# Residue replacements in a minibinder against a Chloroflexota glutaredoxin family protein

The target is a glutaredoxin family protein from Chloroflexota.

Target sequence: MAADPADEVEVVLYMGTDCHLCQIARHLLLALRRSIPFRLREVEIASDPDLERRYLLEVPVIEVDGEVAAQAPVKIEAVRAAVVRARLRRAALG

Starting binder: MSELERAAREMLEDVRRLRRAGFSDEEEARERYRVFQKNKGVFREEIAARDDELLMALARAFVYWALGPLGESPFDALERAIERFLAQ

A model of the two together, with the target as the first chain:
């Protein structure tokens, strides 16, 4: 049943509608996932008024296990480091 | 006059200037992002301070213009949103 707990790390990308920088961030995350396993969830902020008020001016925003790891300009190395730390935390709790 | 009203008037001038400038797509995208960075803080402060439908409509149009597709539609949307905001 259970996947490796470290592979259950959730990365959330908050996106705006037709946001070019958000698409760049998405591509960087897909490339990163080829080398470091994690779950990716993409969230359109227009779907939720509270998310829109919070993130409209900040997108793209990347969270790793609920903590902000990067905002524009997205530095993929910061995301990688956050994913590695989250994977280690989950492995230790396993 | 609020800081956002001043920014909105300046934005209208910036938008009209960029429309006339004849920039390449790459140059225009850079200029739109510069205007976005210049004004982002004022929008953030105003959104945090109040729940206002005209403010949110302006903010959406601004983000769509700054980060969305090139072309006339985002310019038209932003100019209308600025005008509505300033007319209240």
């Amino acid at each position: 049943m259970a996947a490796d707990p470290a592979d259950e790390v959730e990365v959330v990308l908050y996106m705006g509608t037709d946001c070019h920088l958000c698409q760049i961030a998405r591509h960087l995350l897909l490339a990163l996932r080829r080398s470091i396993p994690f779950r990716l969830r993409e969230v359109e902020i227009a779907s939720d008024p509270d998310l829109e008020r919070r993130y409209l001016l900040e997108v793209p925003v990347i969270e790793v296990d609920g903590e902000v790891a990067a905002q524009a300009p997205v530095k993929i190395e910061a995301v990688r480091a956050a994913v590695v730390r989250a994977r280690l935390r989950r492995a230790a709790l396993g | 006059m609020s800081e956002l009203e001043r920014a909105a008037r300046e934005m209208l001038e910036d938008v009209r200037r960029l429309r006339r400038a004849g920039f390449s797509d790459e140059e225009e995208a850079r200029e739109r992002y510069r205007v976005f960075q210049k004004n982002k803080g004022v929008f953030r402060e105003e959104i945090a301070a109040r729940d206002d439908e005209l403010l949110m409509a302006l903010a959406r149009a601004f983000v769509y213009w700054a980060l969305g597709p090139l072309g006339e539609s985002p310019f038209d949307a932003l100019e209308r949103a600025i005008e509505r905001f300033l007319a209240q």

All structures and binding effects described here are computed, and none is measured.

## Leu67→Lys and Gly68→Met

This pair of binder replacements is predicted to be neutral, so the starting design remains the incumbent. On helix 3, Lys67 keeps leucine's packing against target Leu21 but trades a backbone hydrogen bond with target His20 for bonds to the backbone of target Leu57 and Val59. Met68, in the following loop, finds no lasting partner.

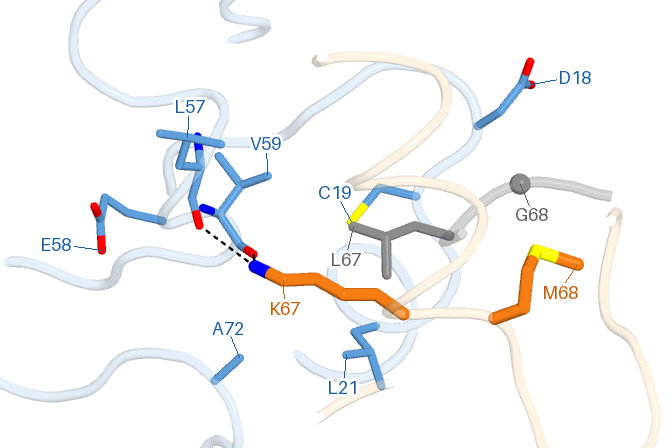
Leu67→Lys and Gly68→Met, with old side chains gray, new ones orange, and target residues including Leu21, Leu57 and Val59 blue. Only one of the repeated predictions is pictured each time, with dashes for its possible hydrogen bonds; the text goes by what most predictions agree on, which may be fewer bonds.

## Arg44→Lys and Arg50→Lys

The two lysines leave the modelled interaction about the same and are not kept. On helix 2, Lys44 preserves the salt bridge to target Glu58 and adds packing against it and target Leu57. Loop residue Lys50 gains a backbone hydrogen bond to target Arg53. Conserved charge may explain the indifference.

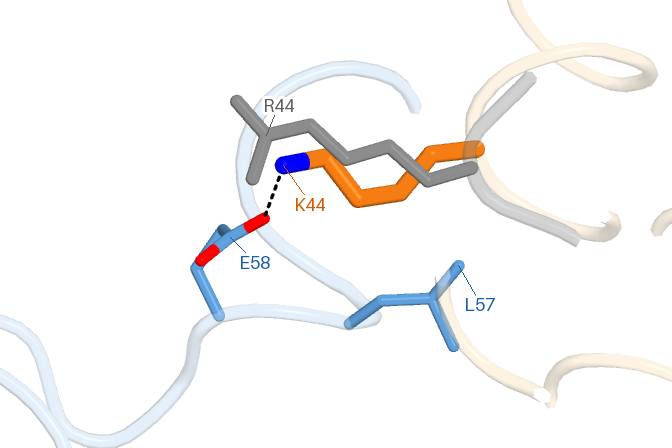
Arg44→Lys beside target Leu57 and Glu58.

## Phe36→Ile and Gly68→Tyr

By the model, this variant is less likely to bind. Phe36 rests against target Leu57, whereas the smaller Ile36 holds no steady contact, and Tyr68 only grazes target Asp18 and His20. Binder Phe62 now reaches Leu57, but binder Lys40 loses its salt bridge to target Glu58.

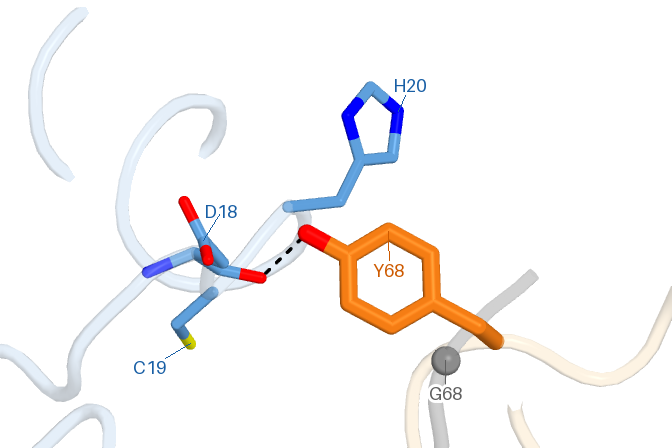
Gly68→Tyr near target Asp18 and His20, with the old binder laid onto the new pose.

## Tyr33→Arg, Ile47→Pro and Met56→Phe

These replacements are predicted to be strongly deleterious, and the binder cannot be placed reliably. In the incumbent, Ile47 lies against target Arg53 and Leu57, and Met56 against target Glu52. Proline may distort helix 2, although its effect is not isolated.

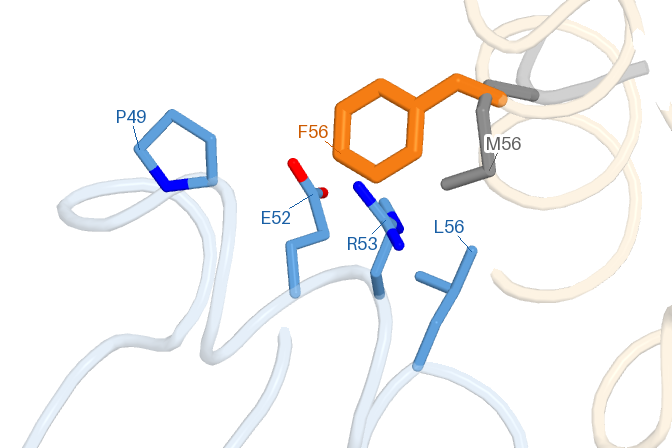
Met56→Phe near target Glu52, Arg53 and Leu56.

## Val63→Phe and Gly68→Met

The modelled interaction gets weaker with this pair. Val63, on helix 3, touches target Leu56 and Leu57. Phe63 keeps Leu56 but exchanges Leu57 for target Cys19 and Val59, and binder Phe43 also loses Leu57. Met68 only brushes target Asp18, so crowding by the ring is the likelier cause.

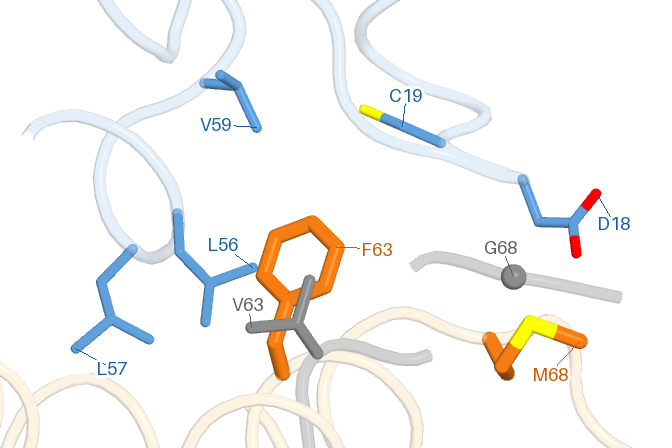
Val63→Phe and Gly68→Met with target Asp18, Cys19, Leu56 and Val59.

## Arg50→Tyr, Met56→Arg, Leu67→Pro and Pro69→Leu

Binding becomes much less likely by the model, which finds no dependable arrangement. Proline lacks an amide hydrogen and restricts the backbone, so it could upset the region where Leu67 bonds to target His20. The other three replacements may contribute.

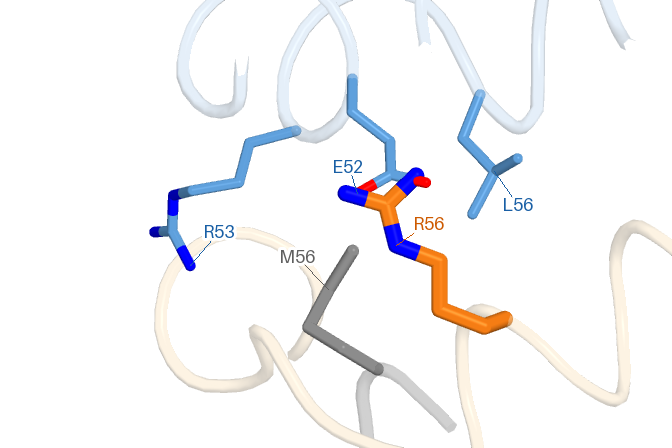
Met56→Arg near target Glu52, Arg53 and Leu56, with the variant laid onto the earlier design's pose.

## Ala59→Phe and Val63→Phe

The two phenylalanines are predicted to be highly deleterious, leaving the binder's placement uncertain. Ala59 and Val63 sit a turn apart on helix 3, both near target Leu56, where there may be too little room for two rings.

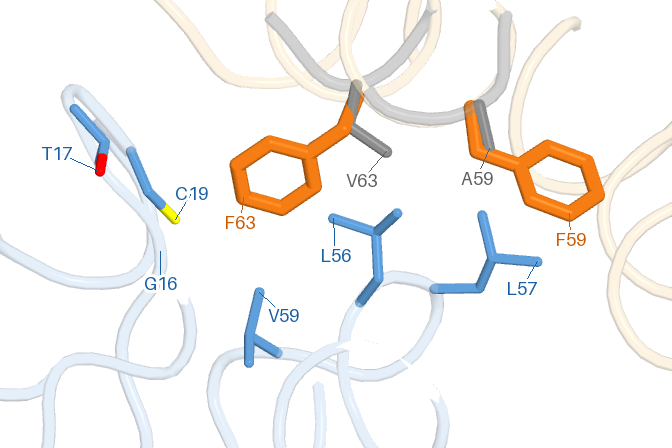
Ala59→Phe and Val63→Phe near target Cys19, Leu56 and Leu57.

## Tyr64→Ser and Pro69→Arg

The modelled interaction gets stronger, and this variant becomes the incumbent. Both old residues only skim target Asp18. Ser64 is similarly peripheral, Arg69 just brushes target His20, and binder Lys40 loses its salt bridge to target Glu58. The contacts do not explain the gain.

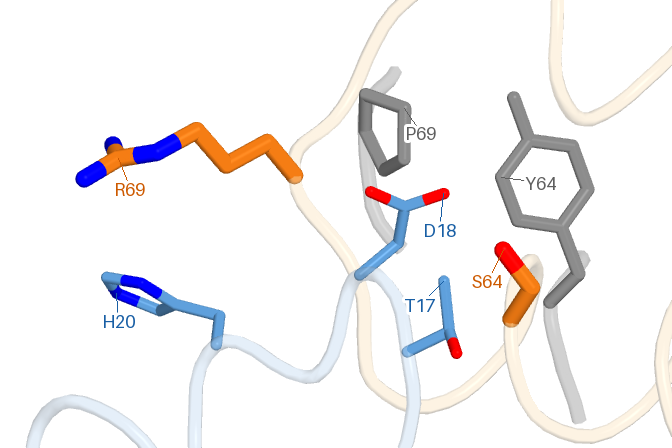
Tyr64→Ser and Pro69→Arg beside target Thr17, Asp18 and His20.

## Phe36→Pro and Val63→Gln

Against the new incumbent, this variant is far less likely to bind, by the model. Gln63 adds a hydrogen bond to the backbone of target Leu56, but binder positions 36 and 43 both lose target Leu57, and binder Asp51 loses its salt bridge to target Arg53. Proline within helix 2 and a polar group among leucines are both plausible liabilities.

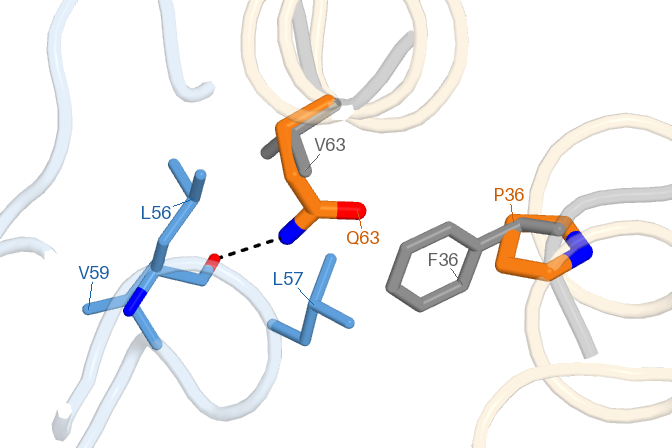
Phe36→Pro and Val63→Gln with target Leu56, Leu57 and Val59.

## Phe43→Trp, Ala59→Arg, Leu67→Ala and Arg69→Ile

This set is predicted to be severely deleterious, and no trustworthy complex emerges. It enlarges binder residues near target Leu56 and Leu57 while shortening Leu67, which touches target Cys19. Crowding and lost packing could both matter.

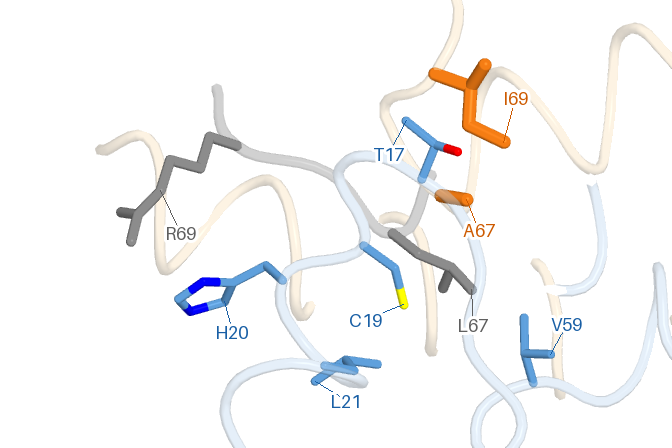
Leu67→Ala and Arg69→Ile near target Cys19, His20 and Leu21.

## Val63→Pro and Arg69→Gln

Here the modelled interaction weakens. Pro63 keeps target Leu56 and adds Leu57, and Gln69 stays marginal beside target His20. However, binder Phe43 and Met56 lose target Leu57 and Glu52, respectively, perhaps because proline shifts helix 3.

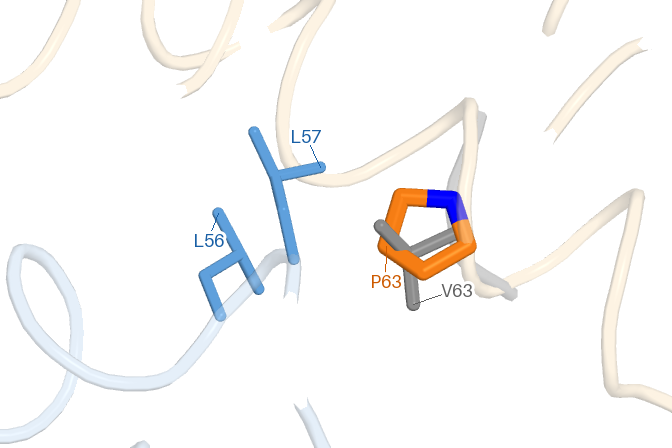
Val63→Pro beside target Leu56 and Leu57.

## Tyr33→Phe and Phe36→His

These helix 2 replacements are predicted to be beneficial, and both enter the incumbent. Tyr33 lies against target Leu21, while Phe33 also engages target Ala72 and Pro73, suggesting that this nonpolar patch prefers a ring without a hydroxyl. His36 hardly reaches target Leu57, but binder Phe62 and Val63 now contact it. Neither replacement is tested alone.

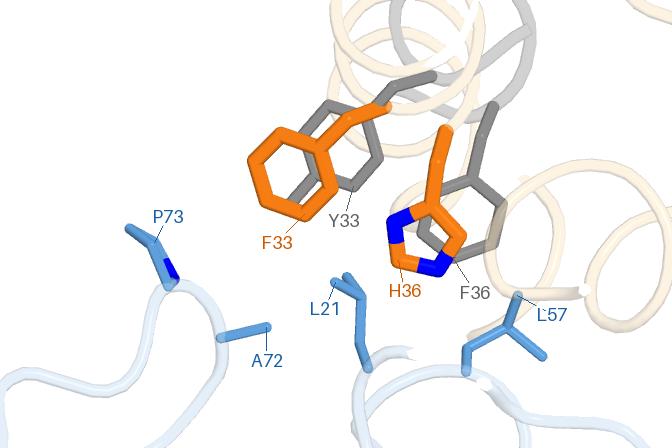
Tyr33→Phe and Phe36→His with target Leu21, Leu57, Ala72 and Pro73.

## Phe33→Tyr, Arg44→Lys, Ser64→Gly and Leu67→Lys

The combination is predicted to be neutral, and the incumbent stands. Tyr33 gives up target Ala72 and Pro73, while Lys44 adds packing against target Leu57 and Glu58, and Lys67 bonds to the target backbone at Leu57 and Val59. Gly64 remains peripheral. Gains and losses may cancel.

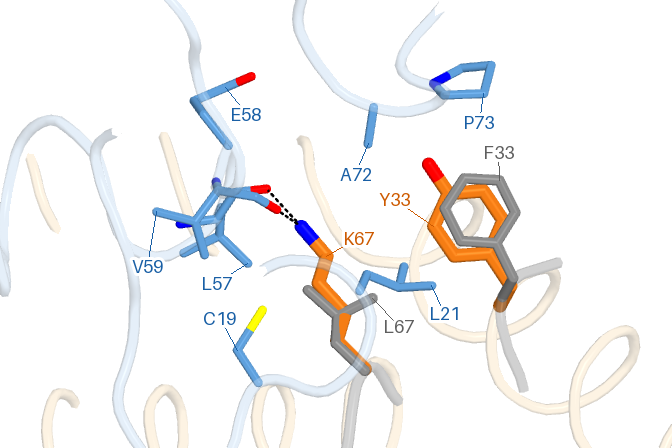
Leu67→Lys and Phe33→Tyr with target Leu21, Leu57, Val59 and Pro73.

## Arg9→Ala, Arg44→Lys, Leu67→Lys and Phe75→Thr

By the model, this variant is more likely to bind, and all four replacements are carried forward. The lysines repeat their added contacts, now alongside Phe33. Lys67 retains backbone bonds with target His20 and Leu21, and its amine plausibly suits the carbonyls of target Leu57 and Val59. Ala9 and Thr75 make no steady target contact, but since the lysines also appear in neutral variants, indirect contributions remain possible.

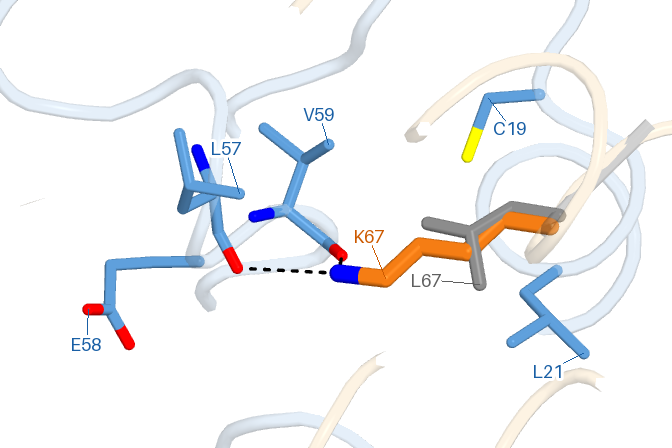
Leu67→Lys among target Cys19, Leu21, Leu57 and Val59.

## Phe33→Leu and Ala59→Glu

The modelled interaction gets much weaker. Leu33 loses the ring's contacts with target Leu21, Ala72 and Pro73. Glu59 meets target Leu57, while binder Phe43 and Lys44 lose it. Shorter reach at 33 and a charge against leucine may each be costly.

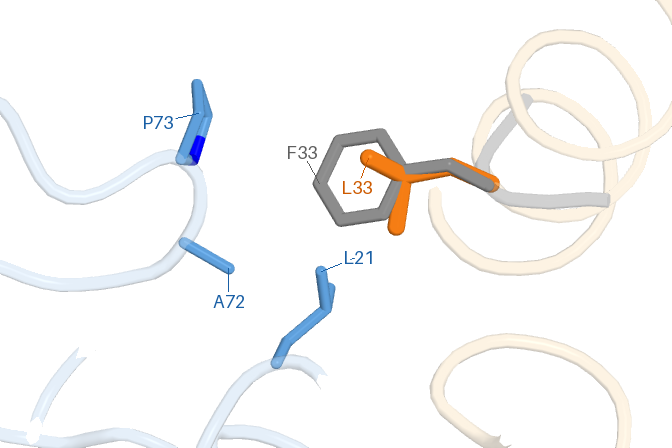
Phe33→Leu near target Leu21, Ala72 and Pro73.

## Ile47→Lys and Arg69→Thr

A strongly deleterious effect is predicted, with no reliable binding geometry. In the incumbent, Ile47 rests on target Arg53 and Arg69 on target His20. Lysine could repel Arg53, and threonine may be too short to reach His20.

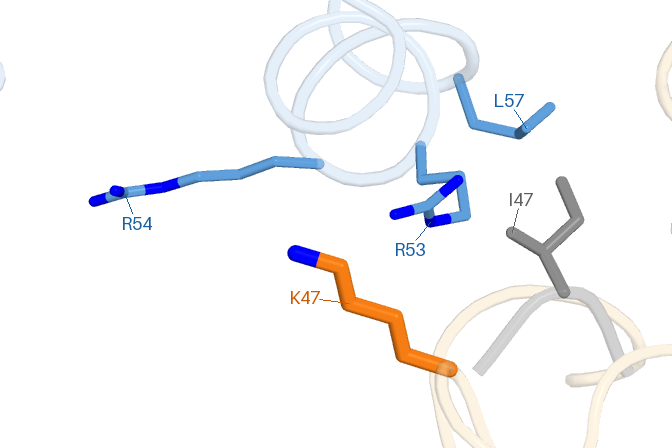
Ile47→Lys near target Arg53, Arg54 and Leu57, with the variant laid onto the earlier design's pose.

## Ser64→Gly and Lys67→Tyr

This pair makes binding far less likely, by the model. Tyr67 keeps the backbone bond to target His20 and packing against target Leu21, but loses hydrogen bonds to the target backbone at Leu21, Leu57 and Val59. Because Gly64 also occurs in a neutral variant, suspicion falls mainly on tyrosine.

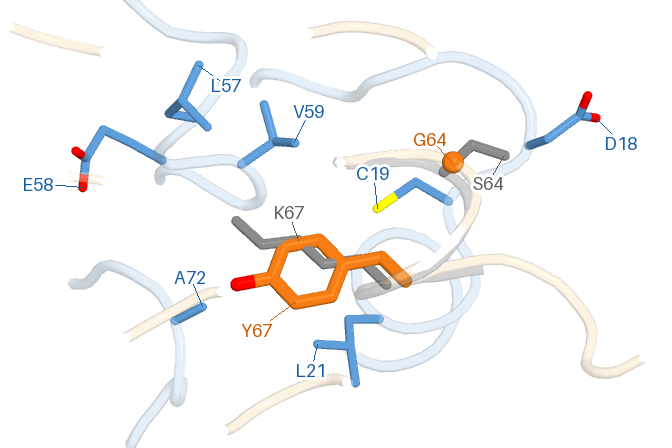
Ser64→Gly and Lys67→Tyr with target Asp18, Leu21, Leu57 and Val59.

## Lys44→His and Phe62→Tyr

The modelled interaction weakens sharply. Shorter and mostly uncharged, His44 loses the salt bridge to target Glu58 and only grazes that surface. Tyr62 still contacts target Leu57, though binder Lys40 no longer does. The missing charge is a plausible cause, but is not isolated.

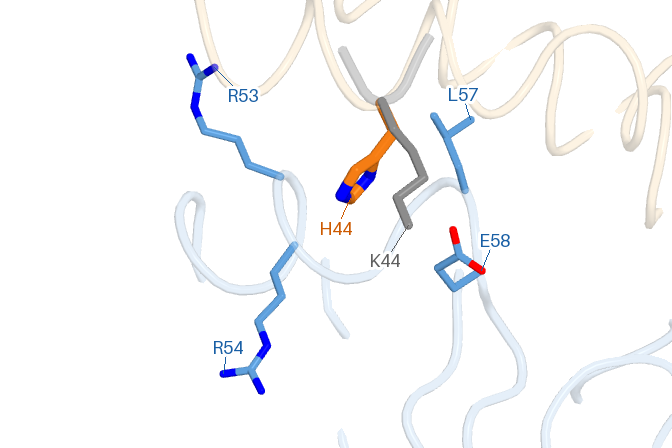
Lys44→His near target Arg53, Arg54, Leu57 and Glu58.

## Ser2→Thr, Phe23→Leu and Phe62→Leu

These three are predicted to be beneficial and join the incumbent. Binder loop positions 2 and 23 have no steady target contact before or after. Leu62 largely withdraws from target Leu57, while binder Arg60 gains packing against target Leu56. These contacts offer no clear explanation.

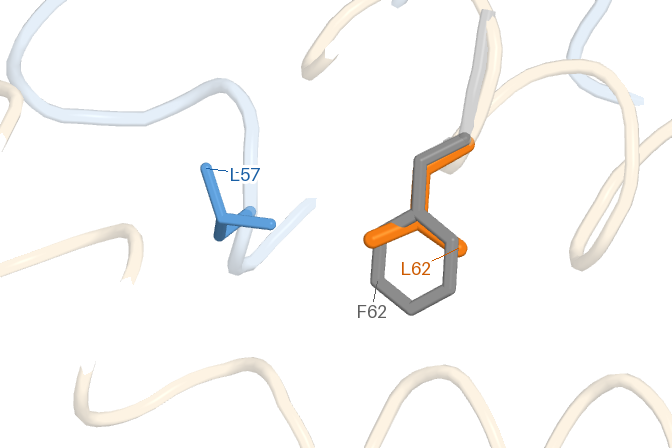
Phe62→Leu beside target Leu57.

## The final design and what the target favors

This last incumbent is the best overall and, by the model, far more likely to bind than the start. It carries Ser2→Thr, Arg9→Ala, Phe23→Leu, Tyr33→Phe, Phe36→His, Arg44→Lys, Phe62→Leu, Tyr64→Ser, Leu67→Lys, Pro69→Arg and Phe75→Thr, and its interface is predicted with confidence.

Final binder: MTELERAAAEMLEDVRRLRRAGLSDEEEARERFRVHQKNKGVFKEEIAARDDELLMALARALVSWAKGRLGESPTDALERAIERFLAQ

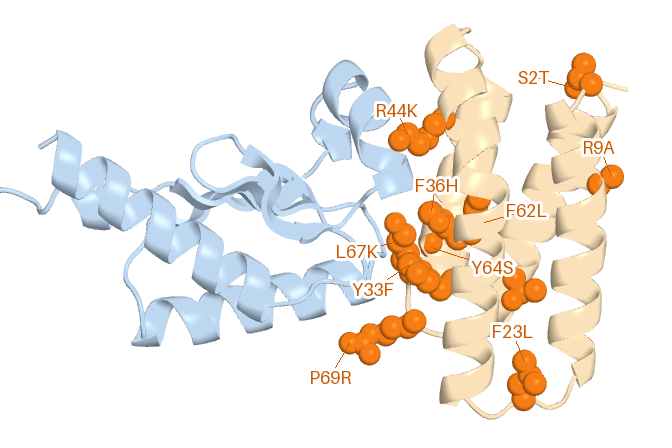
The final complex, with the target pale blue, the binder pale orange and side chains that differ from the start as orange spheres.

The predictions favor close, largely nonpolar packing around target Leu56 and Leu57, supplied by binder Phe43, a compact Val63 and the ring of His36. They also favor phenylalanine at binder position 33, covering target Leu21, Ala72 and Pro73.

Around this core, they favor complementary charge: binder Lys40 and Lys44 pair with target Glu58, and binder Arg60 with target Glu52. Uncharged binder Ile47 and Met56 lie against target Arg53. At binder position 67, lysine combines packing against target Leu21 with hydrogen bonds to the target backbone.

The predictions disfavor variants with proline in the interface helices, bulky or polar residues at binder positions 59 and 63, leucine at 33, histidine at 44, lysine at 47 or tyrosine at 67. Every variant combines replacements, so each preference at a single position remains an inference.